# Design review: a nanobody against the ASCH domain-containing protein from Rhizobiaceae

The target is an ASCH domain-containing protein from Rhizobiaceae, possibly one domain of a longer chain: MTQEIGLAEQFIPLINAGVKTATVRMGRRRYEIGPAELVTRKTRIPIMIEHVSFRQFSELTEQDAKLDGFAHRDELLQTLQTFYPSIELSSPVTIVRFIRV

The binder is a nanobody of 115 residues, and this was its starting sequence: QVQLVESGGALVQPGGSLRLSCAASGFKFDPILARWYRQAPGKEREWVAGMIFFIGIESYEDSVKGRFTISRDDARNTVYLQMNSLKPEDTAVYYCNVISGGNYWGQGTQVTVSS

This is the structural model for those sequences.
Amino acid sequence: MTQEIGLAEQFIPLINAGVKTATVRMGRRRYEIGPAELVTRKTRIPIMIEHVSFRQFSELTEQDAKLDGFAHRDELLQTLQTFYPSIELSSPVTIVRFIRV
Amino acid sequence: QVQLVESGGALVQPGGSLRLSCAASGFKFDPILARWYRQAPGKEREWVAGMIFFIGIESYEDSVKGRFTISRDDARNTVYLQMNSLKPEDTAVYYCNVISGGNYWGQGTQVTVSS
Repeated sequence: MTQEIGLAEQFIPLINAGVKTATVRMGRRRYEIGPAELVTRKTRIPIMIEHVSFRQFSELTEQDAKLDGFAHRDELLQTLQTFYPSIELSSPVTIVRFIRV
Repeated sequence: QVQLVESGGALVQPGGSLRLSCAASGFKFDPILARWYRQAPGKEREWVAGMIFFIGIESYEDSVKGRFTISRDDARNTVYLQMNSLKPEDTAVYYCNVISGGNYWGQGTQVTVSS
């Protein structure tokens, strides 16, 4: 069975442009290195998970933001706050790094 | 191919204002992200402001918060940077970057803030 990672449809252009090679999910989520799919309502994109790490929301870095396709840490944080309105500074997040196959 | 052209850079006195434009040409422009960067002589290019279109948020580098405003005009396929209360430290070449099916950069426009 192939792992699935949810993705907002609007982020597909970041994947296609090659600027997004990571995704951040609220919570400590279990993913295994290996085959997976980014899944939207309309599309499935096969990927290979290469690294999984955990941080608190407040610990997200400029590098985390750039890998996620943003220009600055503030863009990443505000985006996460929009998608996860209950997120707090100490909230756990999972960072999944991947390549498209 | 979409082209981005910045304009509006000028010589202005401290405390003045400028509005930079980043115009897309080609086919229909539907940006996902837009950003402004700047590069002062001898420095690395730095992010200044960004807009995430589909969730409607704007973000700004600390030194420009409250002074600069990013905005858009979809009818003109243009992104703007309104710069108020300009300081000599804002002197730089300003570049726009747009993600819209691809990753596009403009050529830059020079802003000089000087007495």

Structures and outcomes here were computed, not measured: calculation alone decided whether a swap was taken to help binding, hurt it or leave it unchanged. Residues are numbered sequentially along each chain as shown, not by an antibody scheme.

The modelled site on the target combined two helical stretches with a loop. One helix offered Gln10, Phe11, Pro13 and Leu14, the other Thr79, Thr82 and Phe83, with the acids Asp74 and Glu75 and the polar Gln78 nearby. The loop ran from Gly69 to His72. The nanobody met this mostly with greasy side chains. In CDR1, its Ile32 lay against target Pro13 and its Leu33 against Leu14, while its Arg35 hydrogen-bonded to the backbone of Gly69 and rested on Ala71. Framework Trp47 covered Ala71 and His72. In CDR2, Ile52 met Phe70, Phe54 sat among Gln10, Phe11 and Phe83, Ile55 touched Thr79 and Thr82, and Ile57 touched Gln78. In CDR3, Ile99 reached Leu14 and Asn103 reached Val19.

Each candidate below was compared with the parent, meaning the best design up to that point.

1. The first candidate put phenylalanine in place of Gly50, in CDR2 of the binder. It ranked worse than the parent, which was kept. Gly50 had made only slight contact with target Glu75, and with phenylalanine there the model no longer gave a dependable placement. Glycine has no side chain, so the likely problem was the bulk of a large aromatic ring in a spot that had held none.

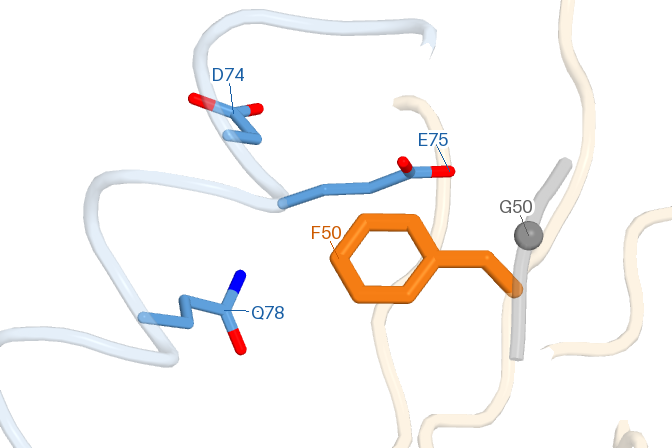
Phenylalanine in place of Gly50, near target Asp74, Glu75 and Gln78; the old side chain is gray, the new one orange and the target's residues blue. Here and below, any dashes link polar atoms that lie close in one sampled model; a bond that most other predictions lack is treated as absent in the text.

2. This candidate paired aspartate in place of Gly50 with methionine in place of Ile99 in CDR3. It was a far poorer predicted binder, and the parent stayed. Gly50 had lain close to target Glu75, and Ile99 had rested on Leu14; neither new contact could be modelled reliably. An added negative charge near Glu75 may well have hurt, but the methionine changed at the same time, so the loss can't be divided between them.

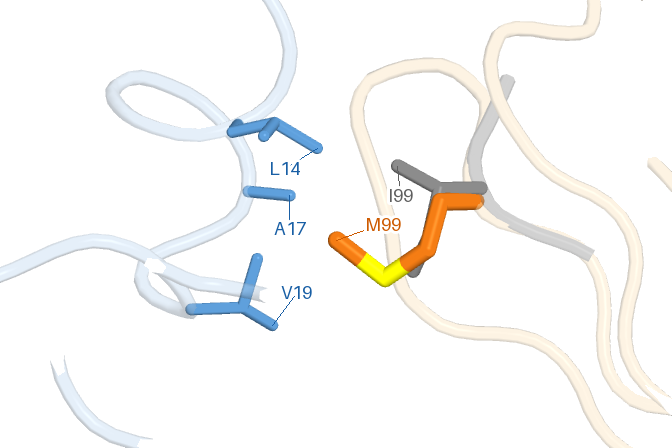
Methionine in place of Ile99, laid onto the earlier design's pose, with target Leu14, Ala17 and Val19.

3. Here asparagine stood in place of Arg35, in CDR1. The swap was predicted to weaken binding greatly, so the parent was unchanged. Arg35 had hydrogen-bonded to the backbone of target Gly69 while lying on Ala71, and no trustworthy arrangement replaced that. Asparagine is shorter and uncharged, so it probably could not do the work of the long arginine.

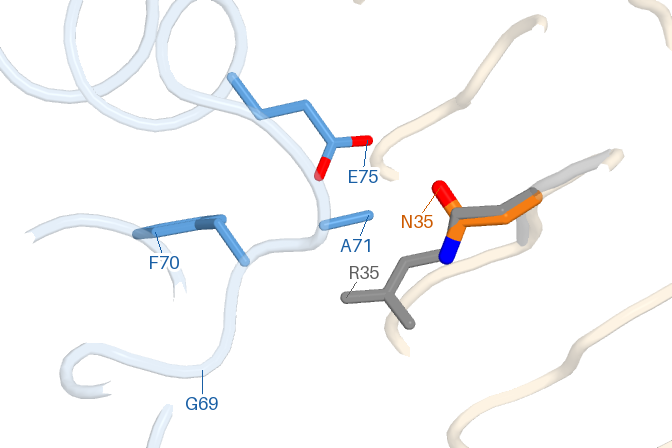
Asparagine in place of Arg35, laid onto the earlier design's pose, with target Gly69, Phe70, Ala71 and Glu75.

4. The next candidate carried glycine in place of Ser59, at the far end of CDR2. It ranked far worse, and the parent was retained. Ser59 had only brushed target Asp74, Glu75 and Gln78, so the size of the drop was more than those contacts would suggest. Glycine removes the small polar side chain, which may have mattered beside such polar neighbours, but the model offered no firm pose to confirm it.

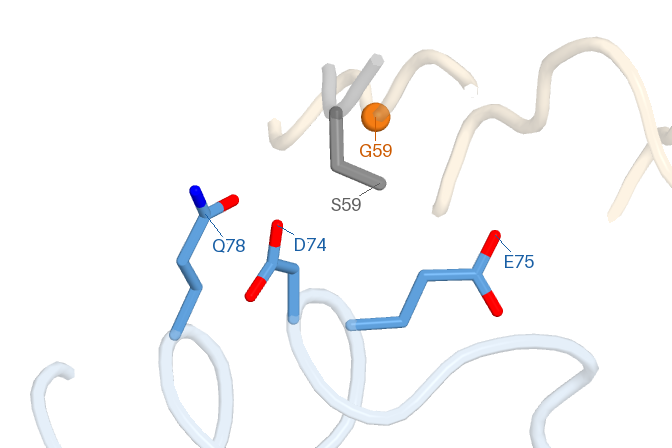
Glycine in place of Ser59, near target Asp74, Glu75 and Gln78.

5. Two CDR2 swaps came together: tyrosine in place of Gly50 and arginine in place of Ile55. The pair underperformed the parent by a wide margin in silico and was dropped. Ile55 had nestled against target Thr79 and Thr82, and Gly50 had sat near Glu75; the model could not place either replacement with confidence. Bulk at 50 and charge at 55 are both plausible causes, and this candidate can't tell them apart.

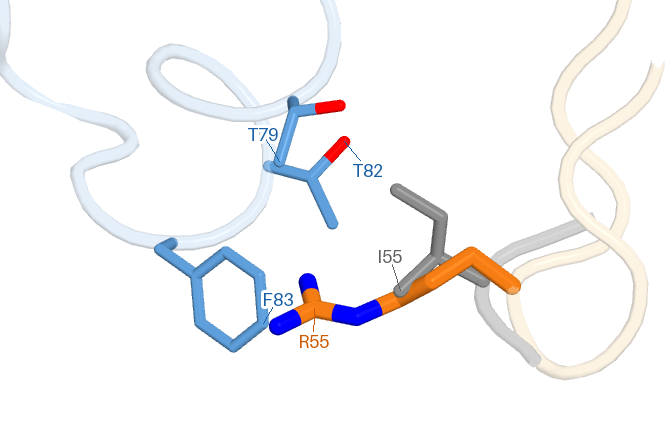
Arginine in place of Ile55, laid onto the earlier design's pose, with target Thr79, Thr82 and Phe83.

6. Glutamate in place of Phe54, in the middle of CDR2, made a far poorer predicted binder. The parent held its place. Phe54 had been enclosed by target Gln10, Phe11 and Phe83, two of them aromatic, and the glutamate version had no reliable pose. A negatively charged side chain is a poor substitute for an aromatic ring on a greasy patch, which probably explains the loss.

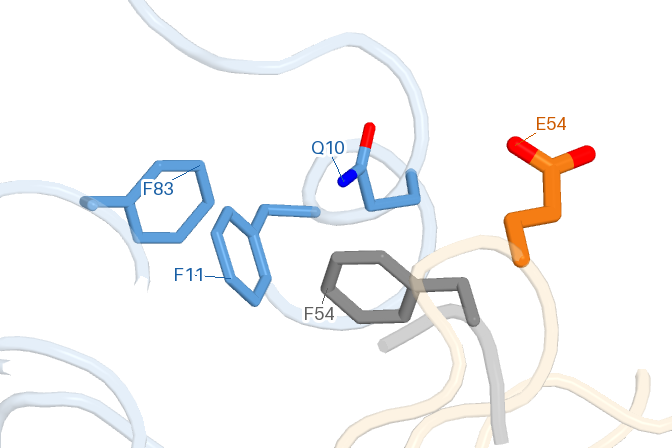
Glutamate in place of Phe54, with target Gln10, Phe11 and Phe83.

7. Leucine in place of Ile55 was a better predicted binder than the parent and became the new parent. Ile55 had touched target Thr79 and Thr82; Leu55 kept Thr79 and exchanged Thr82 for Phe83, while the binder's Phe54 gave up its own contact with Phe83. The two side chains are equally greasy and differ only in branching, so the gain may reflect a better fit of leucine's shape against Phe83.

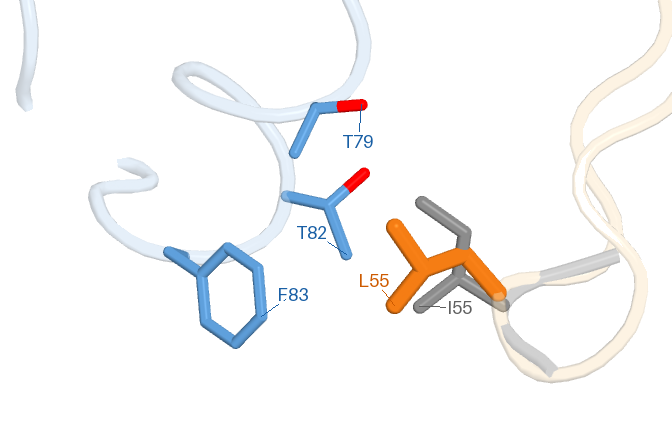
Leucine in place of Ile55, with target Thr79, Thr82 and Phe83.

8. This candidate joined leucine in place of Ile32, in CDR1, to valine in place of Ile52, in CDR2. It ranked worse, leaving the parent as it was. Leu32 actually touched more of the target, adding Gln10 and Leu14 to Pro13. Val52, being smaller, kept only a faint touch on Phe70, where Ile52 had rested firmly. That weakened contact is a possible reason, though the two swaps were never separated.

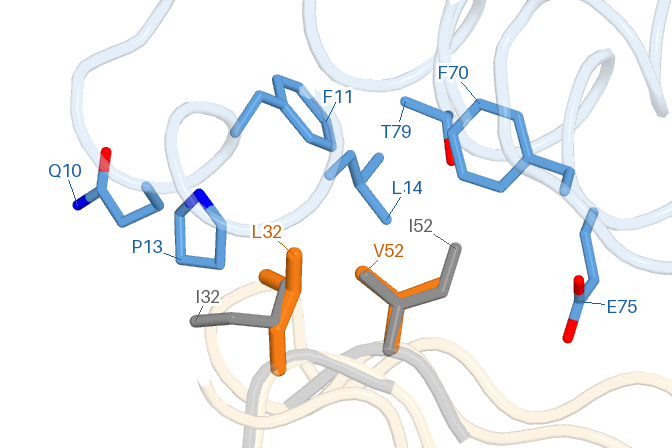
Leucine in place of Ile32 and valine in place of Ile52, with target residues including Pro13, Leu14, Phe70 and Thr79.

9. Methionine in place of Ile32 was combined with phenylalanine in place of Gly102, in CDR3. The candidate was predicted to bind less well than the parent, which remained. Met32 spread over target Gln10, Phe11, Pro13 and Leu14, where Ile32 had met only Pro13, and position 102 merely grazed Ala17 before and after. The contacts therefore don't account for the result, and neither swap can be singled out.

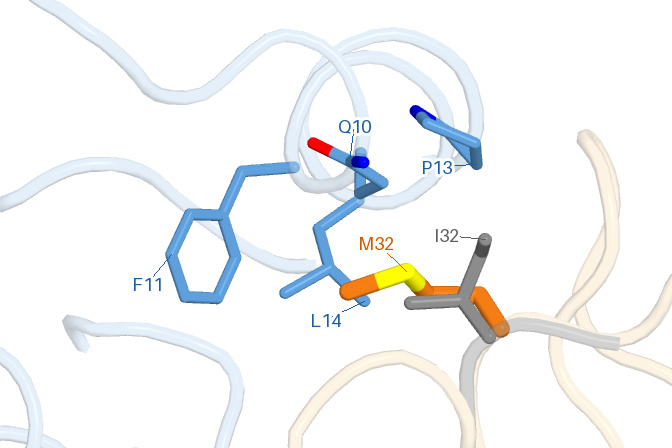
Methionine in place of Ile32, with target Gln10, Phe11, Pro13 and Leu14.

10. Arginine in place of Ser59 arrived with serine in place of Gly101, in CDR3. Together they ranked far worse, and the parent was kept. In this parent Ser59 had hydrogen-bonded to target Gln78, while Gly101 had skimmed Pro13 and Ala17. Neither replacement settled into a dependable pose. Arginine's charge might have been expected to suit nearby Asp74 and Glu75, but its much greater size may have counted against it.

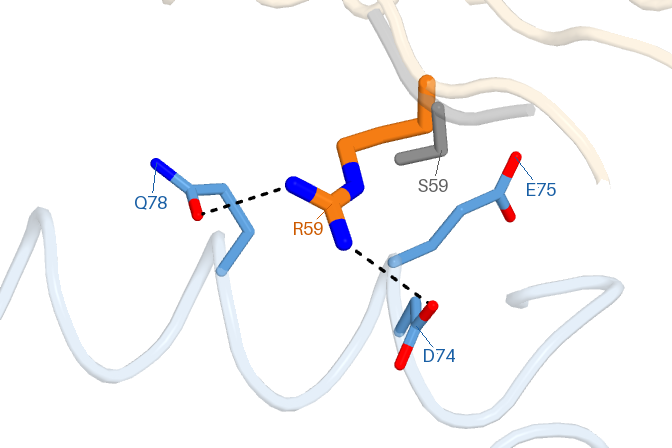
Arginine in place of Ser59, near target Asp74, Glu75 and Gln78.

11. Threonine in place of Leu33, in CDR1, was tried with isoleucine in place of Glu58, in CDR2. The pair outperformed the parent in silico and replaced it. Leu33 had rested on target Leu14, a contact Thr33 did not keep; position 58 only grazed Gln78 either way. Elsewhere, the binder's Arg35 traded its hydrogen bond to the Gly69 backbone for a salt bridge with Glu75, and Ile52 and Ile57 gained contact with Glu75 and Thr79 respectively. The opposite charges of Arg35 and Glu75 offer a likely reason, but which swap brought them together is unknown.

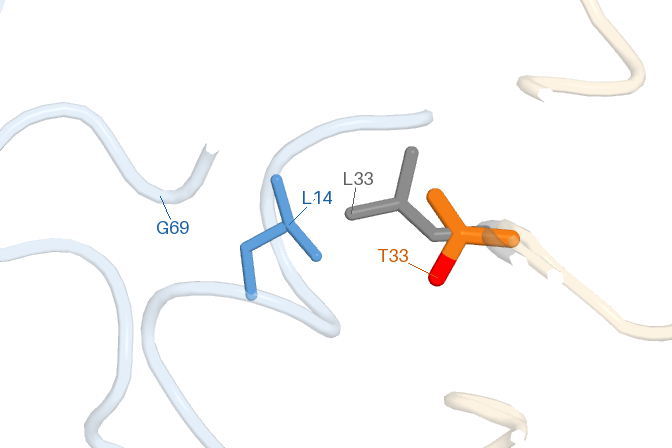
Threonine in place of Leu33, with target Leu14 and Gly69.

12. Lysine in place of Leu55 was predicted to weaken binding severely, and the parent stood. Leu55 had met target Thr79 and Phe83; Lys55 still met Phe83, with Thr82 instead of Thr79. Trp47 even gained a hydrogen bond to Glu75. The likely cost was placing a charged group where the target offers threonines and a phenylalanine but no opposite charge among the residues touched.

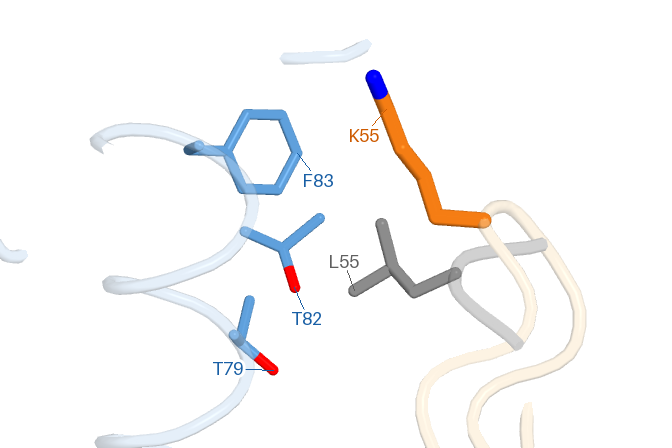
Lysine in place of Leu55, with target Thr79, Thr82 and Phe83.

13. Glutamine in place of Ile57, late in CDR2, was coupled with phenylalanine in place of Asn103, in CDR3. This candidate ranked worse, so nothing was carried forward. Gln57 looked busy, hydrogen-bonding to Thr79 and to the backbone of target Glu75 and Thr79 while still lying on Gln78. Phe103, in contrast, lost the light touch Asn103 had on Ala17 and Val19. The new hydrogen bonds did not rescue the pair, and the blame could not yet be assigned.

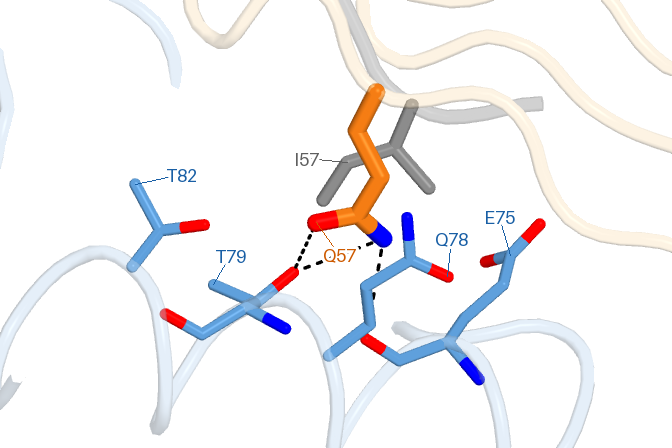
Glutamine in place of Ile57, with target Glu75, Gln78, Thr79 and Thr82.

14. Phenylalanine in place of Ile57 and asparagine in place of Ser59 made a far poorer predicted binder than the parent, which was retained. Phe57 lay on the same target residues as Ile57, Gln78 and Thr79, and Asn59 gained a hydrogen bond to Gln78 where Ser59 had made only light contact. The binder's Asp62 also moved away from the like-charged Asp74. On contacts alone this should not have failed so badly, and the cause remains open.

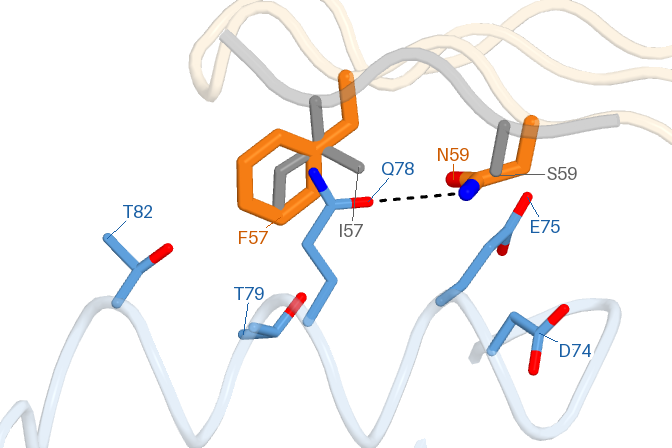
Phenylalanine in place of Ile57 and asparagine in place of Ser59, with target residues including Asp74, Glu75, Gln78 and Thr79.

15. Valine in place of Ile32, in CDR1, ranked better and was adopted as the parent. Ile32 had met target Pro13; Val32 met both Pro13 and Leu14, and the binder's Phe54 picked up Ala8. Valine is smaller yet still greasy, so it probably suited this patch by fitting more closely without giving up its nonpolar character.

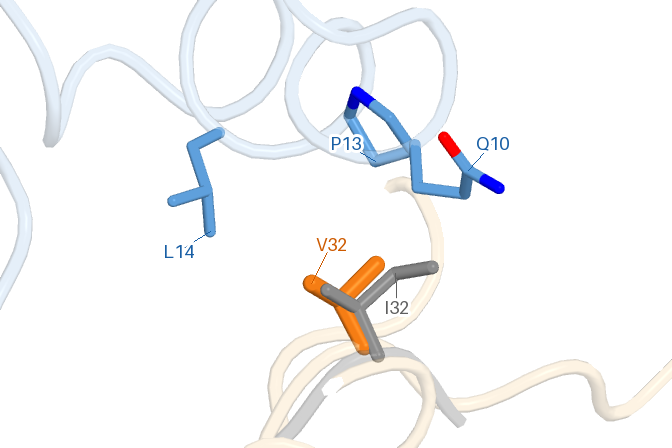
Valine in place of Ile32, with target Gln10, Pro13 and Leu14.

16. Proline in place of Asp30, in CDR1, came with asparagine in place of Gly101, in CDR3. The pair was predicted to strengthen binding and supplied the new parent. Position 30 had no lasting contact with the target before or after, and Asn101 lost even the slight touch Gly101 had on Pro13. The contacts don't explain this gain, and it belongs to the pair, not to either swap.

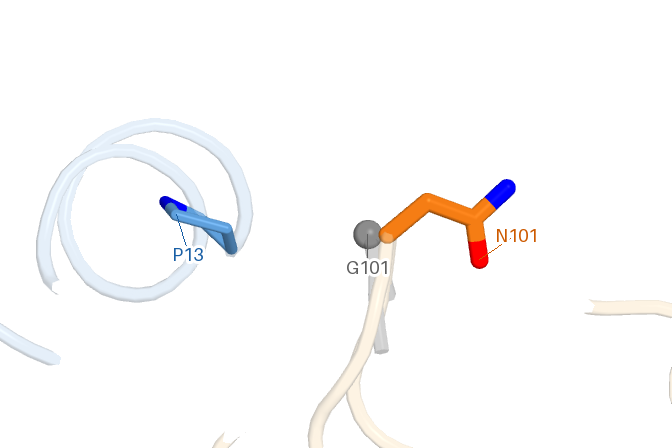
Asparagine in place of Gly101, near target Pro13.

17. Glutamine in place of Val32 was joined by isoleucine in place of Ser100, in CDR3. It ranked far worse than the parent, which was unaltered. Gln32 still lay on target Pro13 and Leu14, and position 100 grazed Pro13 with either residue, so the contact pattern hardly moved. A polar side chain against two greasy residues is a reasonable suspect, though here it had a companion.

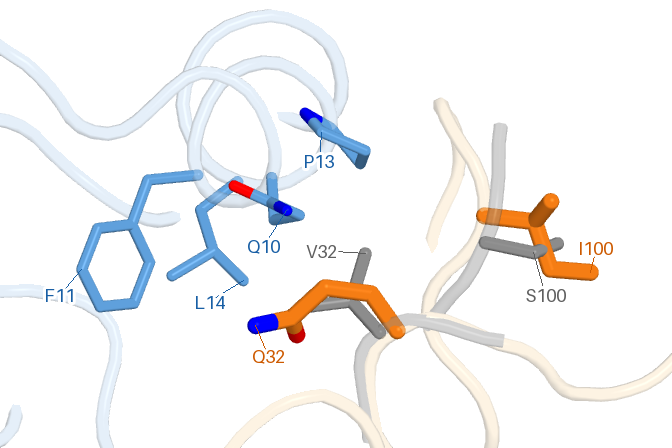
Glutamine in place of Val32 and isoleucine in place of Ser100, with target Gln10, Phe11, Pro13 and Leu14.

18. Glutamine in place of Ile57 was tested alone, and predicted binding was about the same. The parent was kept. Gln57 again hydrogen-bonded to Thr79 and to the backbone of target Glu75 and Thr79, and stayed against Gln78. Its polar contacts seem to have roughly balanced the greasy ones it gave up. This also makes phenylalanine at 103 the likelier source of the earlier pair's loss, although that pair was built on a different parent.

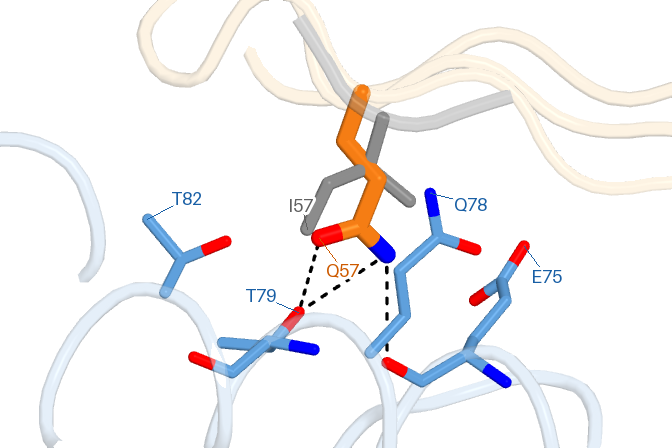
Glutamine in place of Ile57 on the later parent, with target Glu75, Gln78, Thr79 and Thr82.

19. Glutamine in place of Val32, now by itself, was a far poorer predicted binder, and the parent was not replaced. Gln32 held on to target Pro13 but lost Leu14. Asn101 gained contact with Pro13 and a hydrogen bond to Asn16, and Ile52 gained Glu75, yet none of this made up the difference. The swap was harmful without any partner, most likely because a polar group took a greasy side chain's place.

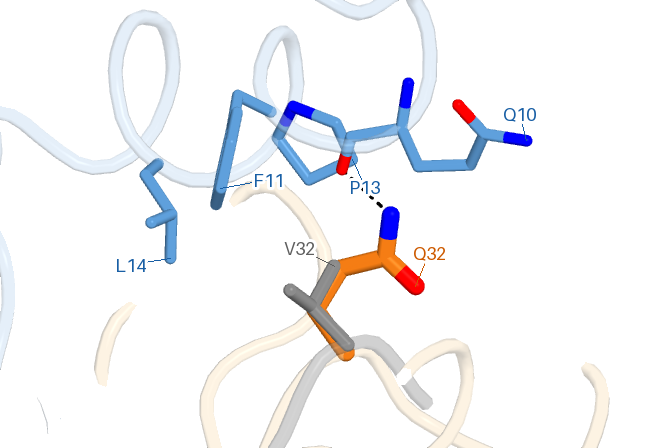
Glutamine in place of Val32 alone, with target Gln10, Phe11, Pro13 and Leu14.

The best design overall was the parent formed by proline at 30 and asparagine at 101, which also carried Val32, Thr33, Leu55 and Ile58. It ranked far better than the starting nanobody, with a confidently modelled interface: QVQLVESGGALVQPGGSLRLSCAASGFKFPPVTARWYRQAPGKEREWVAGMIFFLGIISYEDSVKGRFTISRDDARNTVYLQMNSLKPEDTAVYYCNVISNGNYWGQGTQVTVSS

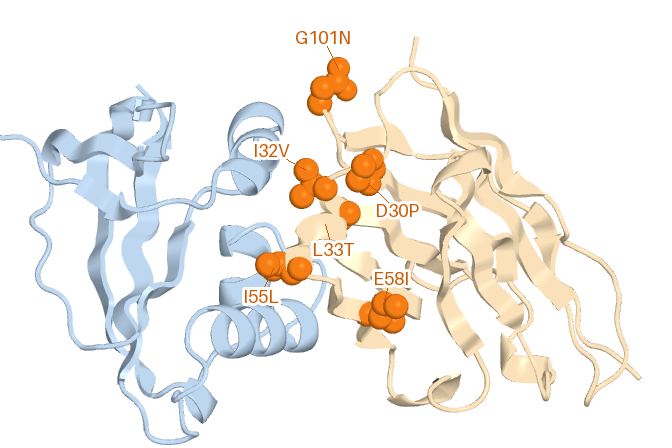
The whole final complex, with the target pale blue, the binder pale orange, and the side chains that differ from the start shown as orange spheres.

**What this target wants from a binder**

The predictions favored a greasy core with one well-placed positive charge. Position 32, facing target Pro13 and Leu14, called for a compact nonpolar side chain: valine improved on isoleucine, and glutamine alone was strongly disfavored. Leucine and methionine also lost there, but only alongside other swaps. Position 54 needed its aromatic ring against Gln10 and Phe11, and an acid there was heavily penalized. Position 55 favored leucine, touching Thr79 and Phe83. Lysine alone failed badly there, and arginine failed in a pair, so charge is best avoided.

Arg35 looked worth keeping, since asparagine cost a great deal and the final model had the arginine in a salt bridge with target Glu75. Position 57 was more tolerant, with isoleucine and glutamine predicted to be about equal; phenylalanine there was tried only in a losing pair. Trp47 over Ala71 and His72, Ile52 on Phe70 and Ile99 on Leu14 completed the modelled contact surface. Trp47 was never changed, and the other two were changed only in losing pairs, so their importance is inferred.

Small residues mattered at the edges. Gly50 was best left alone: phenylalanine ranked worse by itself, and aspartate and tyrosine did so in pairs. Ser59 was also best kept, as glycine alone was far worse and arginine and asparagine fell in company. Phenylalanine at 103 is a probable hazard, not an established one. The gains from Thr33 with Ile58, and from Pro30 with Asn101, are best treated as pairs until each swap is examined alone. Finally, extra contacts or hydrogen bonds in a model did not reliably bring a better predicted binder here, so they make a weak guide on their own.